The starting design was a 91-residue helical minibinder, modelled with its second helix lying against the target, a gammaproteobacterial maleylpyruvate isomerase. Every structure and binding outcome described here was computed, and none was measured.

Target sequence: MQLYGYWRSSAAYRVRIALNLKRIPYQYIAVNLLKNGGEQHSPEFHTLNSNELVPVLVHGGLRLNQSLVILDYLDEQFPEPLLVPLSGEKRYLIRALAHDIAVDIHPLNNLRVQQYLTAQAKLNQQAKEKWLKHWIYRGFCSLENKLADSAGKYCVGSEVSLVDVCLVPQVYNALRLEMDLGPFPTIERLYHTLNQKEAFAMAQPERQPDAVLSKP

Starting design: NKELEKLIKLLLKFFKKQYKWVDKHPHVPEYIVDDGYQLLYIIYDRAHDALEQGNIEQAKEKFEKFYERLEKLKEFFKKLKEEVEEEEAKQ

Predicted structure:
């Protein structure tokens, strides 16, 4: 099992959490998205994924991109624990909440969007950060309302799910932008609760080998 | 860069003390120290990125933010330690 990722990649972070929750041993292969114009643009990485994005999971002969597809694959191949229930209304609630984060919030903050905003749209750093914060803030407003209804110990009830796996990386991005989480008390509580779990703690960006200063 | 080296030393020195203190007080959740470390680490990492991009003004802004956040963390942990020690004295 190989994971091509980057320590600050939100999507790669989701896959690290899931692999840890399922206790799957894996080889982490760092792809530095900033060094030398971005290693994801190299001919070697382009052959692996022509979208030039991390994560990429390699398992057997299979090469998977898209963090949500990777997580779906891991649930199917390694069902203990399931991130998504096999049936019932919770299955679709969990998938919808996870998509709200991974499909609606995160892509507007992606590195390639940030690079376009500065290089092509000519936004200065302050205007770019306003864009990034705006879309996280709007997403967190509706997410907080939904989680106030669904949350118990975790995002949906008392068991860790796909929503938790997507939430923690998104909150990390919000904290990098120095966003105030005070308006989002449920999200803030869940972030702290989840990071006490070993699977989440060990997946933290600052604990990865390619971090600028690895946490001891 | 000498300023980045100074920030690393301050971060590691400060949190080494906090981790040692929490180890002696097992009823205090270690995540409180972890959260503080992460907040300061993030500012350090953004300062590092700014310097690698040649953005000296952004780097200076992050240096100032680092020192400001460090002072707030010092106050937070001072108050936390006083409250914990007060509760222990009542036992």
């Amino acid at each position: 099992m190989q994971l091509y990722g980057y320590w600050r990649s939100s999507a790669a972070y989701r896959v690290r959490i899931a692999l840890n929750l399922k206790r799957i041993p894996y080889q982490y292969i760092a792809v530095n998205l900033l060094k030398n114009g971005g290693e994801q643009h190299s001919p070697e990485f382009h052959t692996l994924n022509s979208n030039e994005l991390v994560p990429v999971l390699v398992h057997g002969g299979l090469r998977l991109n898209q963090s949500l597809v990777i997580l779906d694959y891991l649930d199917e191949q390694f069902p203990e624990p399931l991130l998504v229930p096999l049936s019932g209304e919770k299955r679709y609630l969990i998938r919808a909440l996870a998509h709200d984060i991974a499909v609606d919030i995160h892509p507007l903050n992606n590195l390639r969007v940030q690079q376009y905003l500065t290089a092509q749209a000519k936004l200065n750093q302050q205007a770019k950060e306003k864009w990034l914060k705006h879309w996280i803030y709007r997403g967190f407003c509706s997410l907080e309302n939904k989680l106030a209804d669904s949350a118990g110990k975790y995002c949906v009830g008392s068991e860790v799910s796909l929503v938790d796996v997507c939430l923690v990386p998104q909150v990390y991005n919000a904290l990098r932008l120095e966003m105030d989480l005070g308006p989002f008390p449920t999200i803030e509580r869940l972030y702290h609760t989840l990071n006490q779990k070993e699977a989440f703690a060990m997946a933290q960006p600052e604990r990865q080998p390619d971090a600028v200063l690895s946490k001891p | 860069n000498k300023e980045l080296e100074k920030l690393i030393k301050l971060l590691l020195k400060f949190f080494k003390k906090q981790y040692k203190w929490v180890d002696k007080h097992p009823h205090v959740p270690e995540y409180i120290v972890d959260d503080g470390y992460q907040l300061l680490y993030i500012i350090y990492d953004r300062a590092h990125d700014a310097l690698e991009q040649g953005n000296i003004e952004q780097a200076k802004e992050k240096f100032e933010k680092f020192y400001e956040r460090l002072e707030k963390l010092k106050e937070f942990f001072k108050k936390l330690k006083e409250e914990v020690e007060e509760e222990e004295a009542k036992q």

Binder helix 2 ran from target His192 and Gln196, past Tyr172 and Glu206, to target Trp7, Arg8 and Arg176. Helix 1 met the target loop carrying Leu213 and Lys215, while helix 3 reached target Gln125 and Glu178. Each variant was made from, and compared with, the best design so far, termed the template.

## Variant 1: Q58N

With Q58N in helix 3, the binder was predicted to be an essentially unchanged partner. Gln58 had rested against target Gln125, whereas the shorter asparagine made no steady contact, suggesting that the glutamine contributed little. The template was retained.

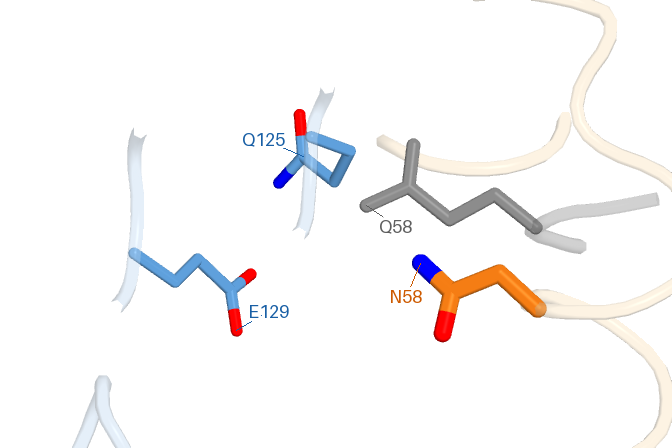
Q58N near target Gln125 and Glu129, with the old side chain gray, the new one orange and target residues blue. Each close-up shows one of several predicted models, with close polar atoms joined by dashes; the text counts only contacts that most of the models share.

## Variant 2: I8E

For I8E in helix 1, the direction of predicted binding was upward. Glutamate lay against target Leu213, as isoleucine had, so the local contact did not explain the gain. Elsewhere, binder Asp34 gained a salt bridge to target Arg207 and binder Tyr41 a hydrogen bond to the backbone of target Val212, although other contacts lapsed. The edit was carried forward.

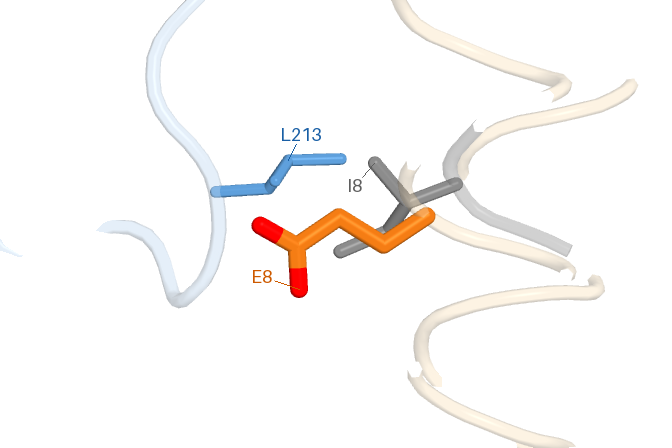
I8E beside target Leu213.

## Variant 3: L12E

L12E was computed to bind about as well as the template. The helix 1 leucine had touched target Leu213 and Pro216, and glutamate held neither, suggesting that this nonpolar contact was dispensable. Leu12 was kept.

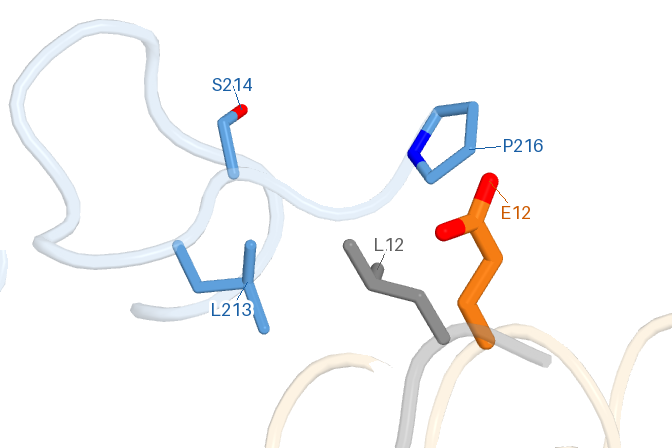
L12E with target Leu213, Ser214 and Pro216.

## Variant 4: R46D

R46D in helix 2 pushed predicted binding downward. Arg46 had formed salt bridges with target Glu129 and Glu178 and a hydrogen bond to the backbone of target Arg176. Aspartate paired with the side chain of that arginine instead, apparently a poor exchange for engaging the acidic residues. The edit was dropped.

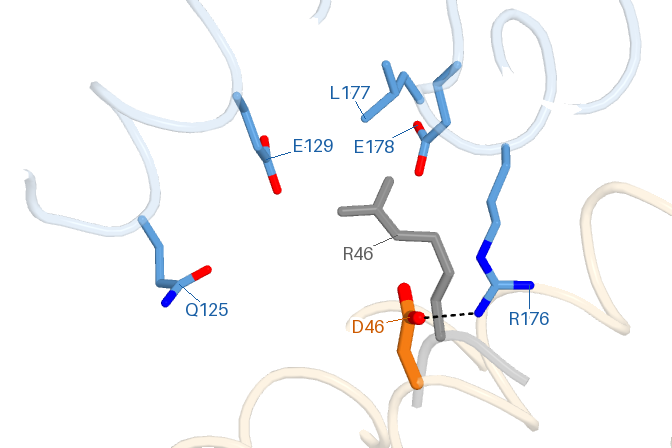
R46D among target Glu129, Arg176 and Glu178.

## Variant 5: Y44I

Introducing Y44I into helix 2 gave the target a looser predicted partner. Tyrosine had covered target Val212 and Leu213, but isoleucine reached only Leu213. A broad ring may suit this nonpolar stretch of loop better than a branched chain. The template stood.

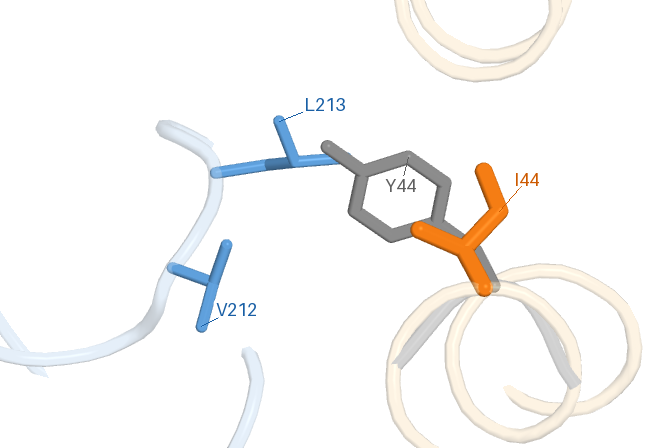
Y44I against target Val212 and Leu213.

## Variant 6: D45I

For D45I in helix 2, modelled binding showed no clear shift. Isoleucine gave up the salt bridges to target Arg8 and Arg176, stayed against target Trp7 and added contact with target Val212. Nonpolar packing may have offset the lost charge pairing. Asp45 was retained.

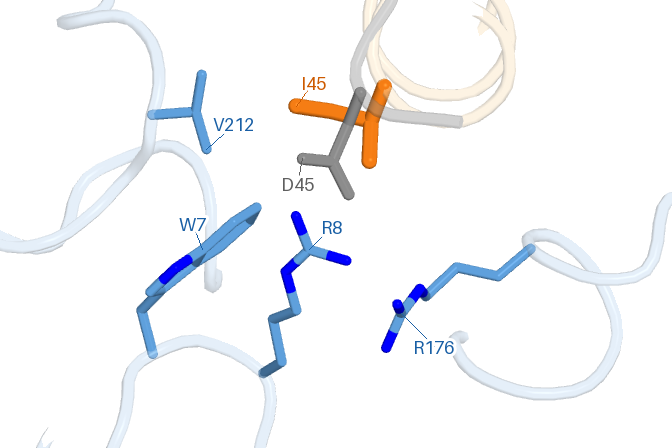
D45I with target Trp7, Arg8, Arg176 and Val212.

## Variant 7: Y41K

Y41K was predicted to bind far more loosely than the template. From the middle of helix 2, Tyr41 had contacted target Trp7, Glu206 and Leu213 and hydrogen-bonded to the target backbone at Val212 and Leu213. Lysine lost the tryptophan contact and the backbone bonds, which probably explained much of the large decline. It was not adopted.

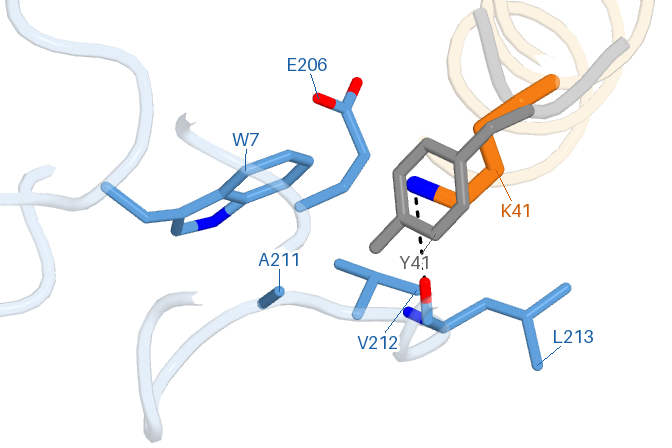
Y41K amid target Trp7, Glu206, Val212 and Leu213.

## Variant 8: Q38I

Q38I in helix 2 lowered computed binding. Glutamine had lain against target Tyr172 and hydrogen-bonded to target Tyr191 and Glu206. Isoleucine, whose side chain cannot form such bonds, only grazed target Tyr172, Leu175 and Glu206. Gln38 stayed in the template.

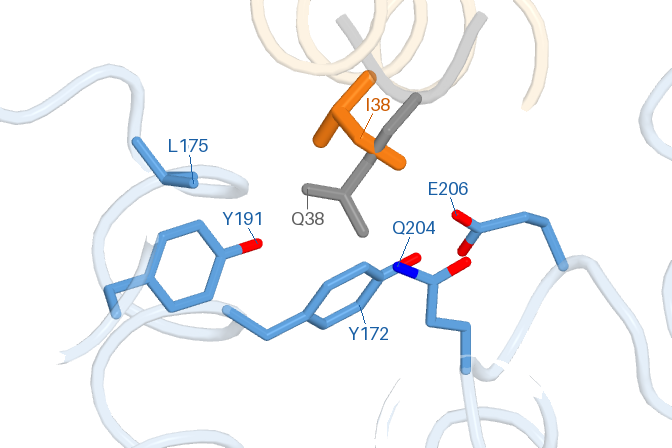
Q38I near target Tyr172, Leu175, Tyr191 and Glu206.

## Variant 9: Y31L

With Y31L, early in helix 2, the target was expected to hold the binder more loosely. Leucine preserved the contact with target Gln196 and added one with target Asn195, so the contacts offered no clear explanation. The edit was set aside.

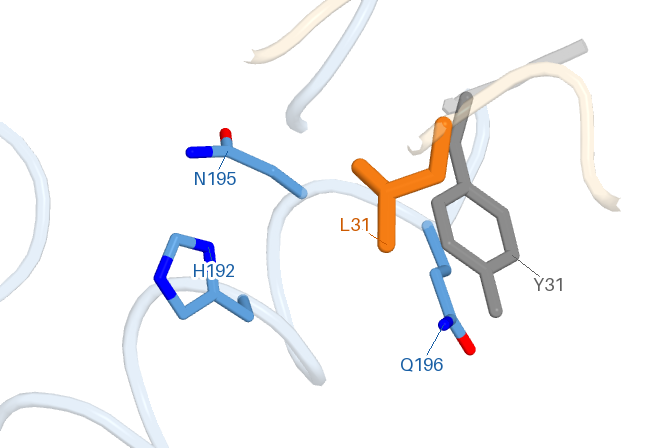
Y31L alongside target His192, Asn195 and Gln196.

## Variant 10: H48Y

The predicted effect of H48Y on binding was neutral. Histidine and tyrosine each leaned on target Val212 from helix 2, and either ring seemed adequate for that small nonpolar side chain. His48 was kept.

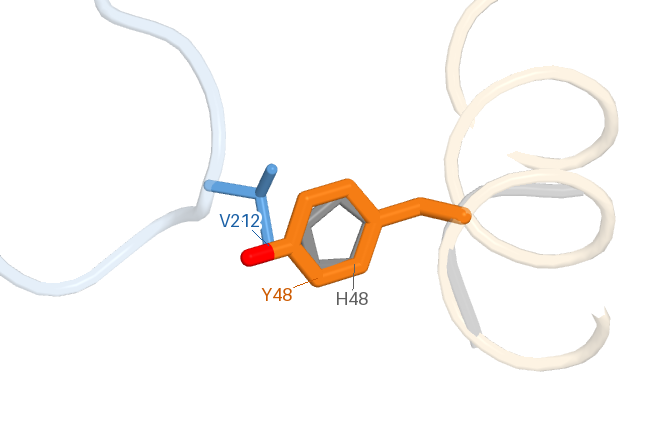
H48Y next to target Val212.

## Variant 11: Q58F

Q58F was modelled as a tighter binder than the template. Phenylalanine remained against target Gln125 but gave up the hydrogen bond that glutamine made to target Glu129 in this template. Its flat ring may have offered a better packing surface. This variant became the template.

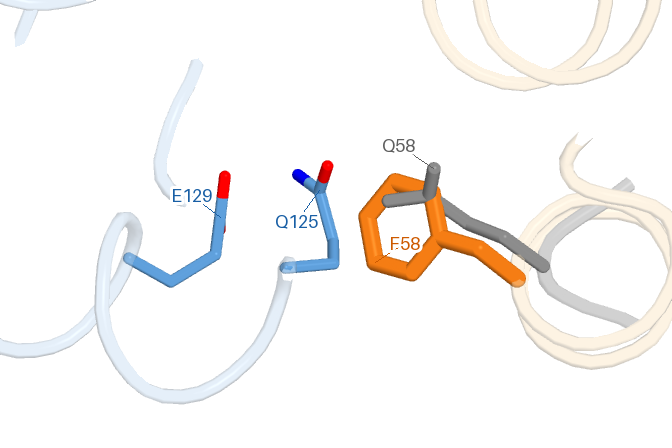
Q58F facing target Gln125 and Glu129.

## Variant 12: F58R

F58R moved predicted binding downward. Arginine maintained the contact with target Gln125 and added a salt bridge to target Glu129. Charged groups pay a price for shedding water, and this pairing apparently did not make up for the ring. Phe58 was retained.

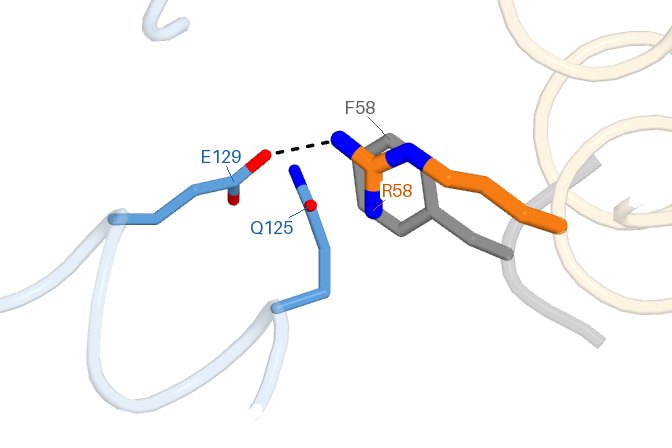
F58R with target Gln125 and Glu129.

## Variant 13: R46M

Once R46M was introduced, the binder was computed to be a looser partner. Methionine still touched target Arg176, but lost the hydrogen bond to its backbone and the salt bridges to target Glu129 and Glu178. Together with R46D, this suggested that the position depended on arginine's charged, hydrogen-bonding tip. The edit was discarded.

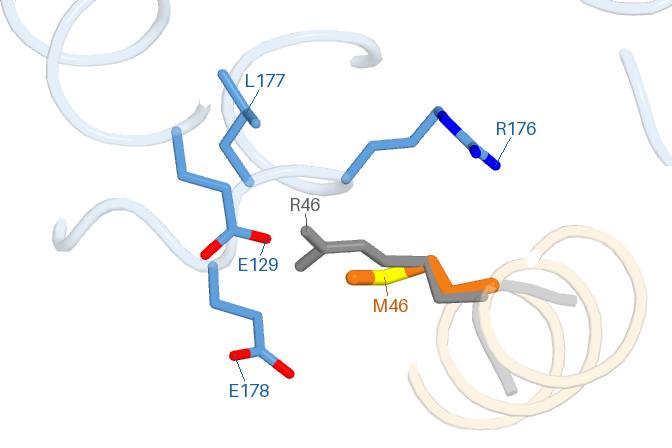
R46M near target Glu129, Arg176 and Glu178.

## Variant 14: F58I

For F58I, the direction of modelled binding was downward. Isoleucine met target Gln125 just as phenylalanine had, leaving the difference unexplained by contacts. The series at this position suggested a preference for aromatic shape over hydrophobicity alone. The template was unchanged.

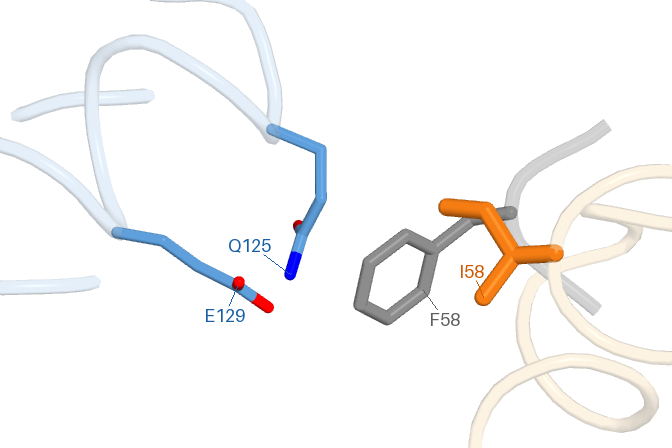
F58I beside target Gln125 and Glu129.

## Variant 15: Y37H

Y37H in helix 2 was on par with the template in predicted binding. Histidine preserved the tyrosine's contacts with target Glu206, Lys215 and Pro216, so a smaller ring appeared sufficient. Tyr37 remained.

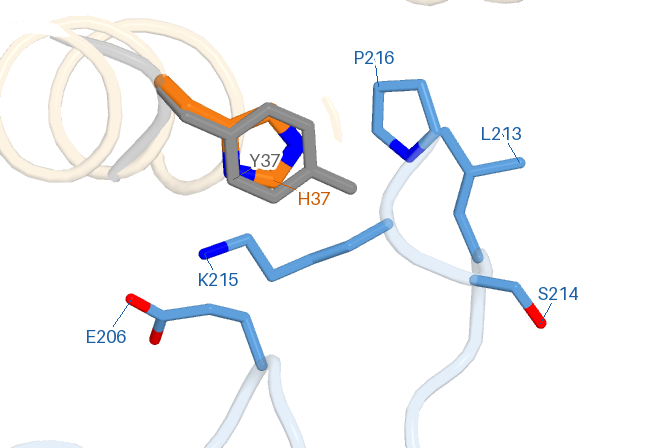
Y37H along target Glu206, Lys215 and Pro216.

## Variant 16: D35Y

D35Y in helix 2 pushed computed binding upward. Aspartate had only brushed target His192, whereas tyrosine settled against target Tyr191 and His192. Nearby, binder Tyr31 gained a hydrogen bond to target His192 and contact with target Asn195. The larger side chain probably filled space beside the target's rings, and the edit was carried forward.

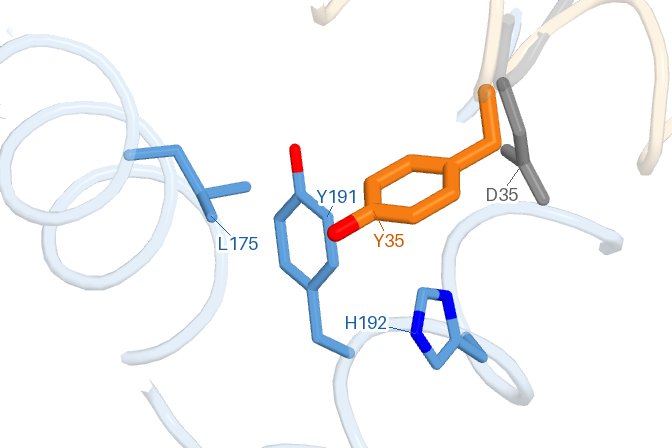
D35Y with target Leu175, Tyr191 and His192.

## Variant 17: D45R

With D45R, the target had a looser predicted partner. Arginine contacted target Trp7, Arg8 and Val212, but replaced the salt bridges to target Arg8 and Arg176 with a like charge near Arg8. Because isoleucine had been tolerated here, repulsion or bulk was a likelier cause than the missing bridges alone. Asp45 was kept.

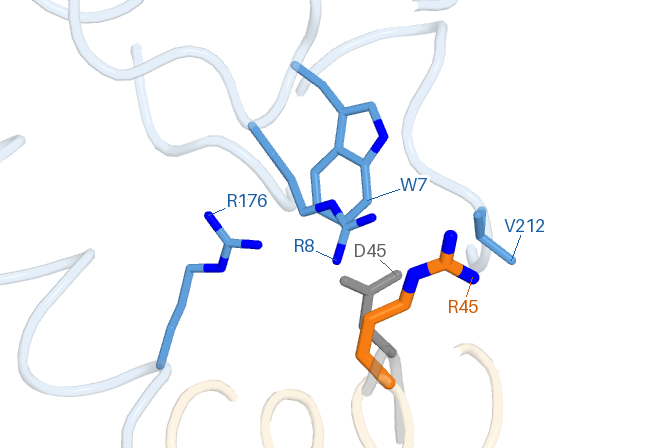
D45R among target Trp7, Arg8, Arg176 and Val212.

## Variant 18: Y44F

For Y44F, predicted binding stayed about level. Phenylalanine lay against target Leu213 as tyrosine had. Taken with Y44I, this implied that the ring mattered more than its hydroxyl. The template was retained.

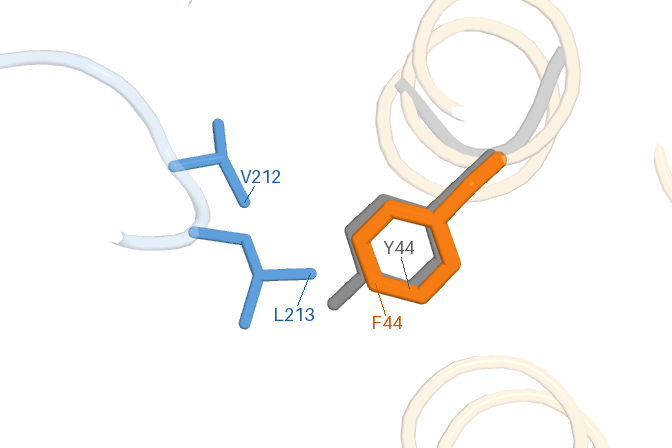
Y44F beside target Val212 and Leu213.

## Final design and target preferences

The best design carried I8E/D35Y/Q58F. It was predicted to bind far better than the starting design, and its interface was modelled with confidence.

Final design: NKELEKLEKLLLKFFKKQYKWVDKHPHVPEYIVDYGYQLLYIIYDRAHDALEQGNIEFAKEKFEKFYERLEKLKEFFKKLKEEVEEEEAKQ

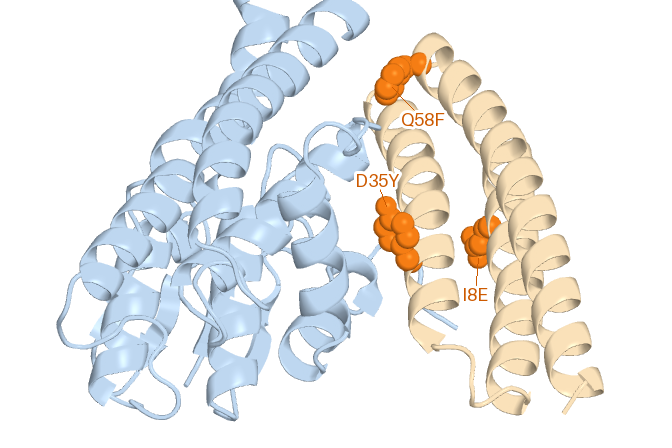
The final complex, with the target pale blue, the binder pale orange and side chains differing from the start as orange spheres.

The predictions favored an interface carried by binder helix 2. Tyr41 appeared especially important, combining ring packing at target Trp7 with hydrogen bonds to the target's loop backbone. Binder position 38 favored a hydrogen-bonding glutamine toward target Tyr191 and Glu206, and position 46 an arginine toward target Glu129 and Glu178. Aromatic side chains were preferred at binder positions 31 and 35, around target His192; at 44, against target Leu213; and at 58, against target Gln125. Glutamate outranked isoleucine at binder position 8, for unclear reasons.

Binder positions 37 and 48 tolerated another ring, 12 accepted glutamate, and 45 accepted isoleucine. The predictions disfavored lysine at 41 most strongly. They also argued against positive charge at 45 beside target Arg8, removal of the polar contacts at 38 or 46, and non-aromatic replacements for the rings at 31, 44 and 58.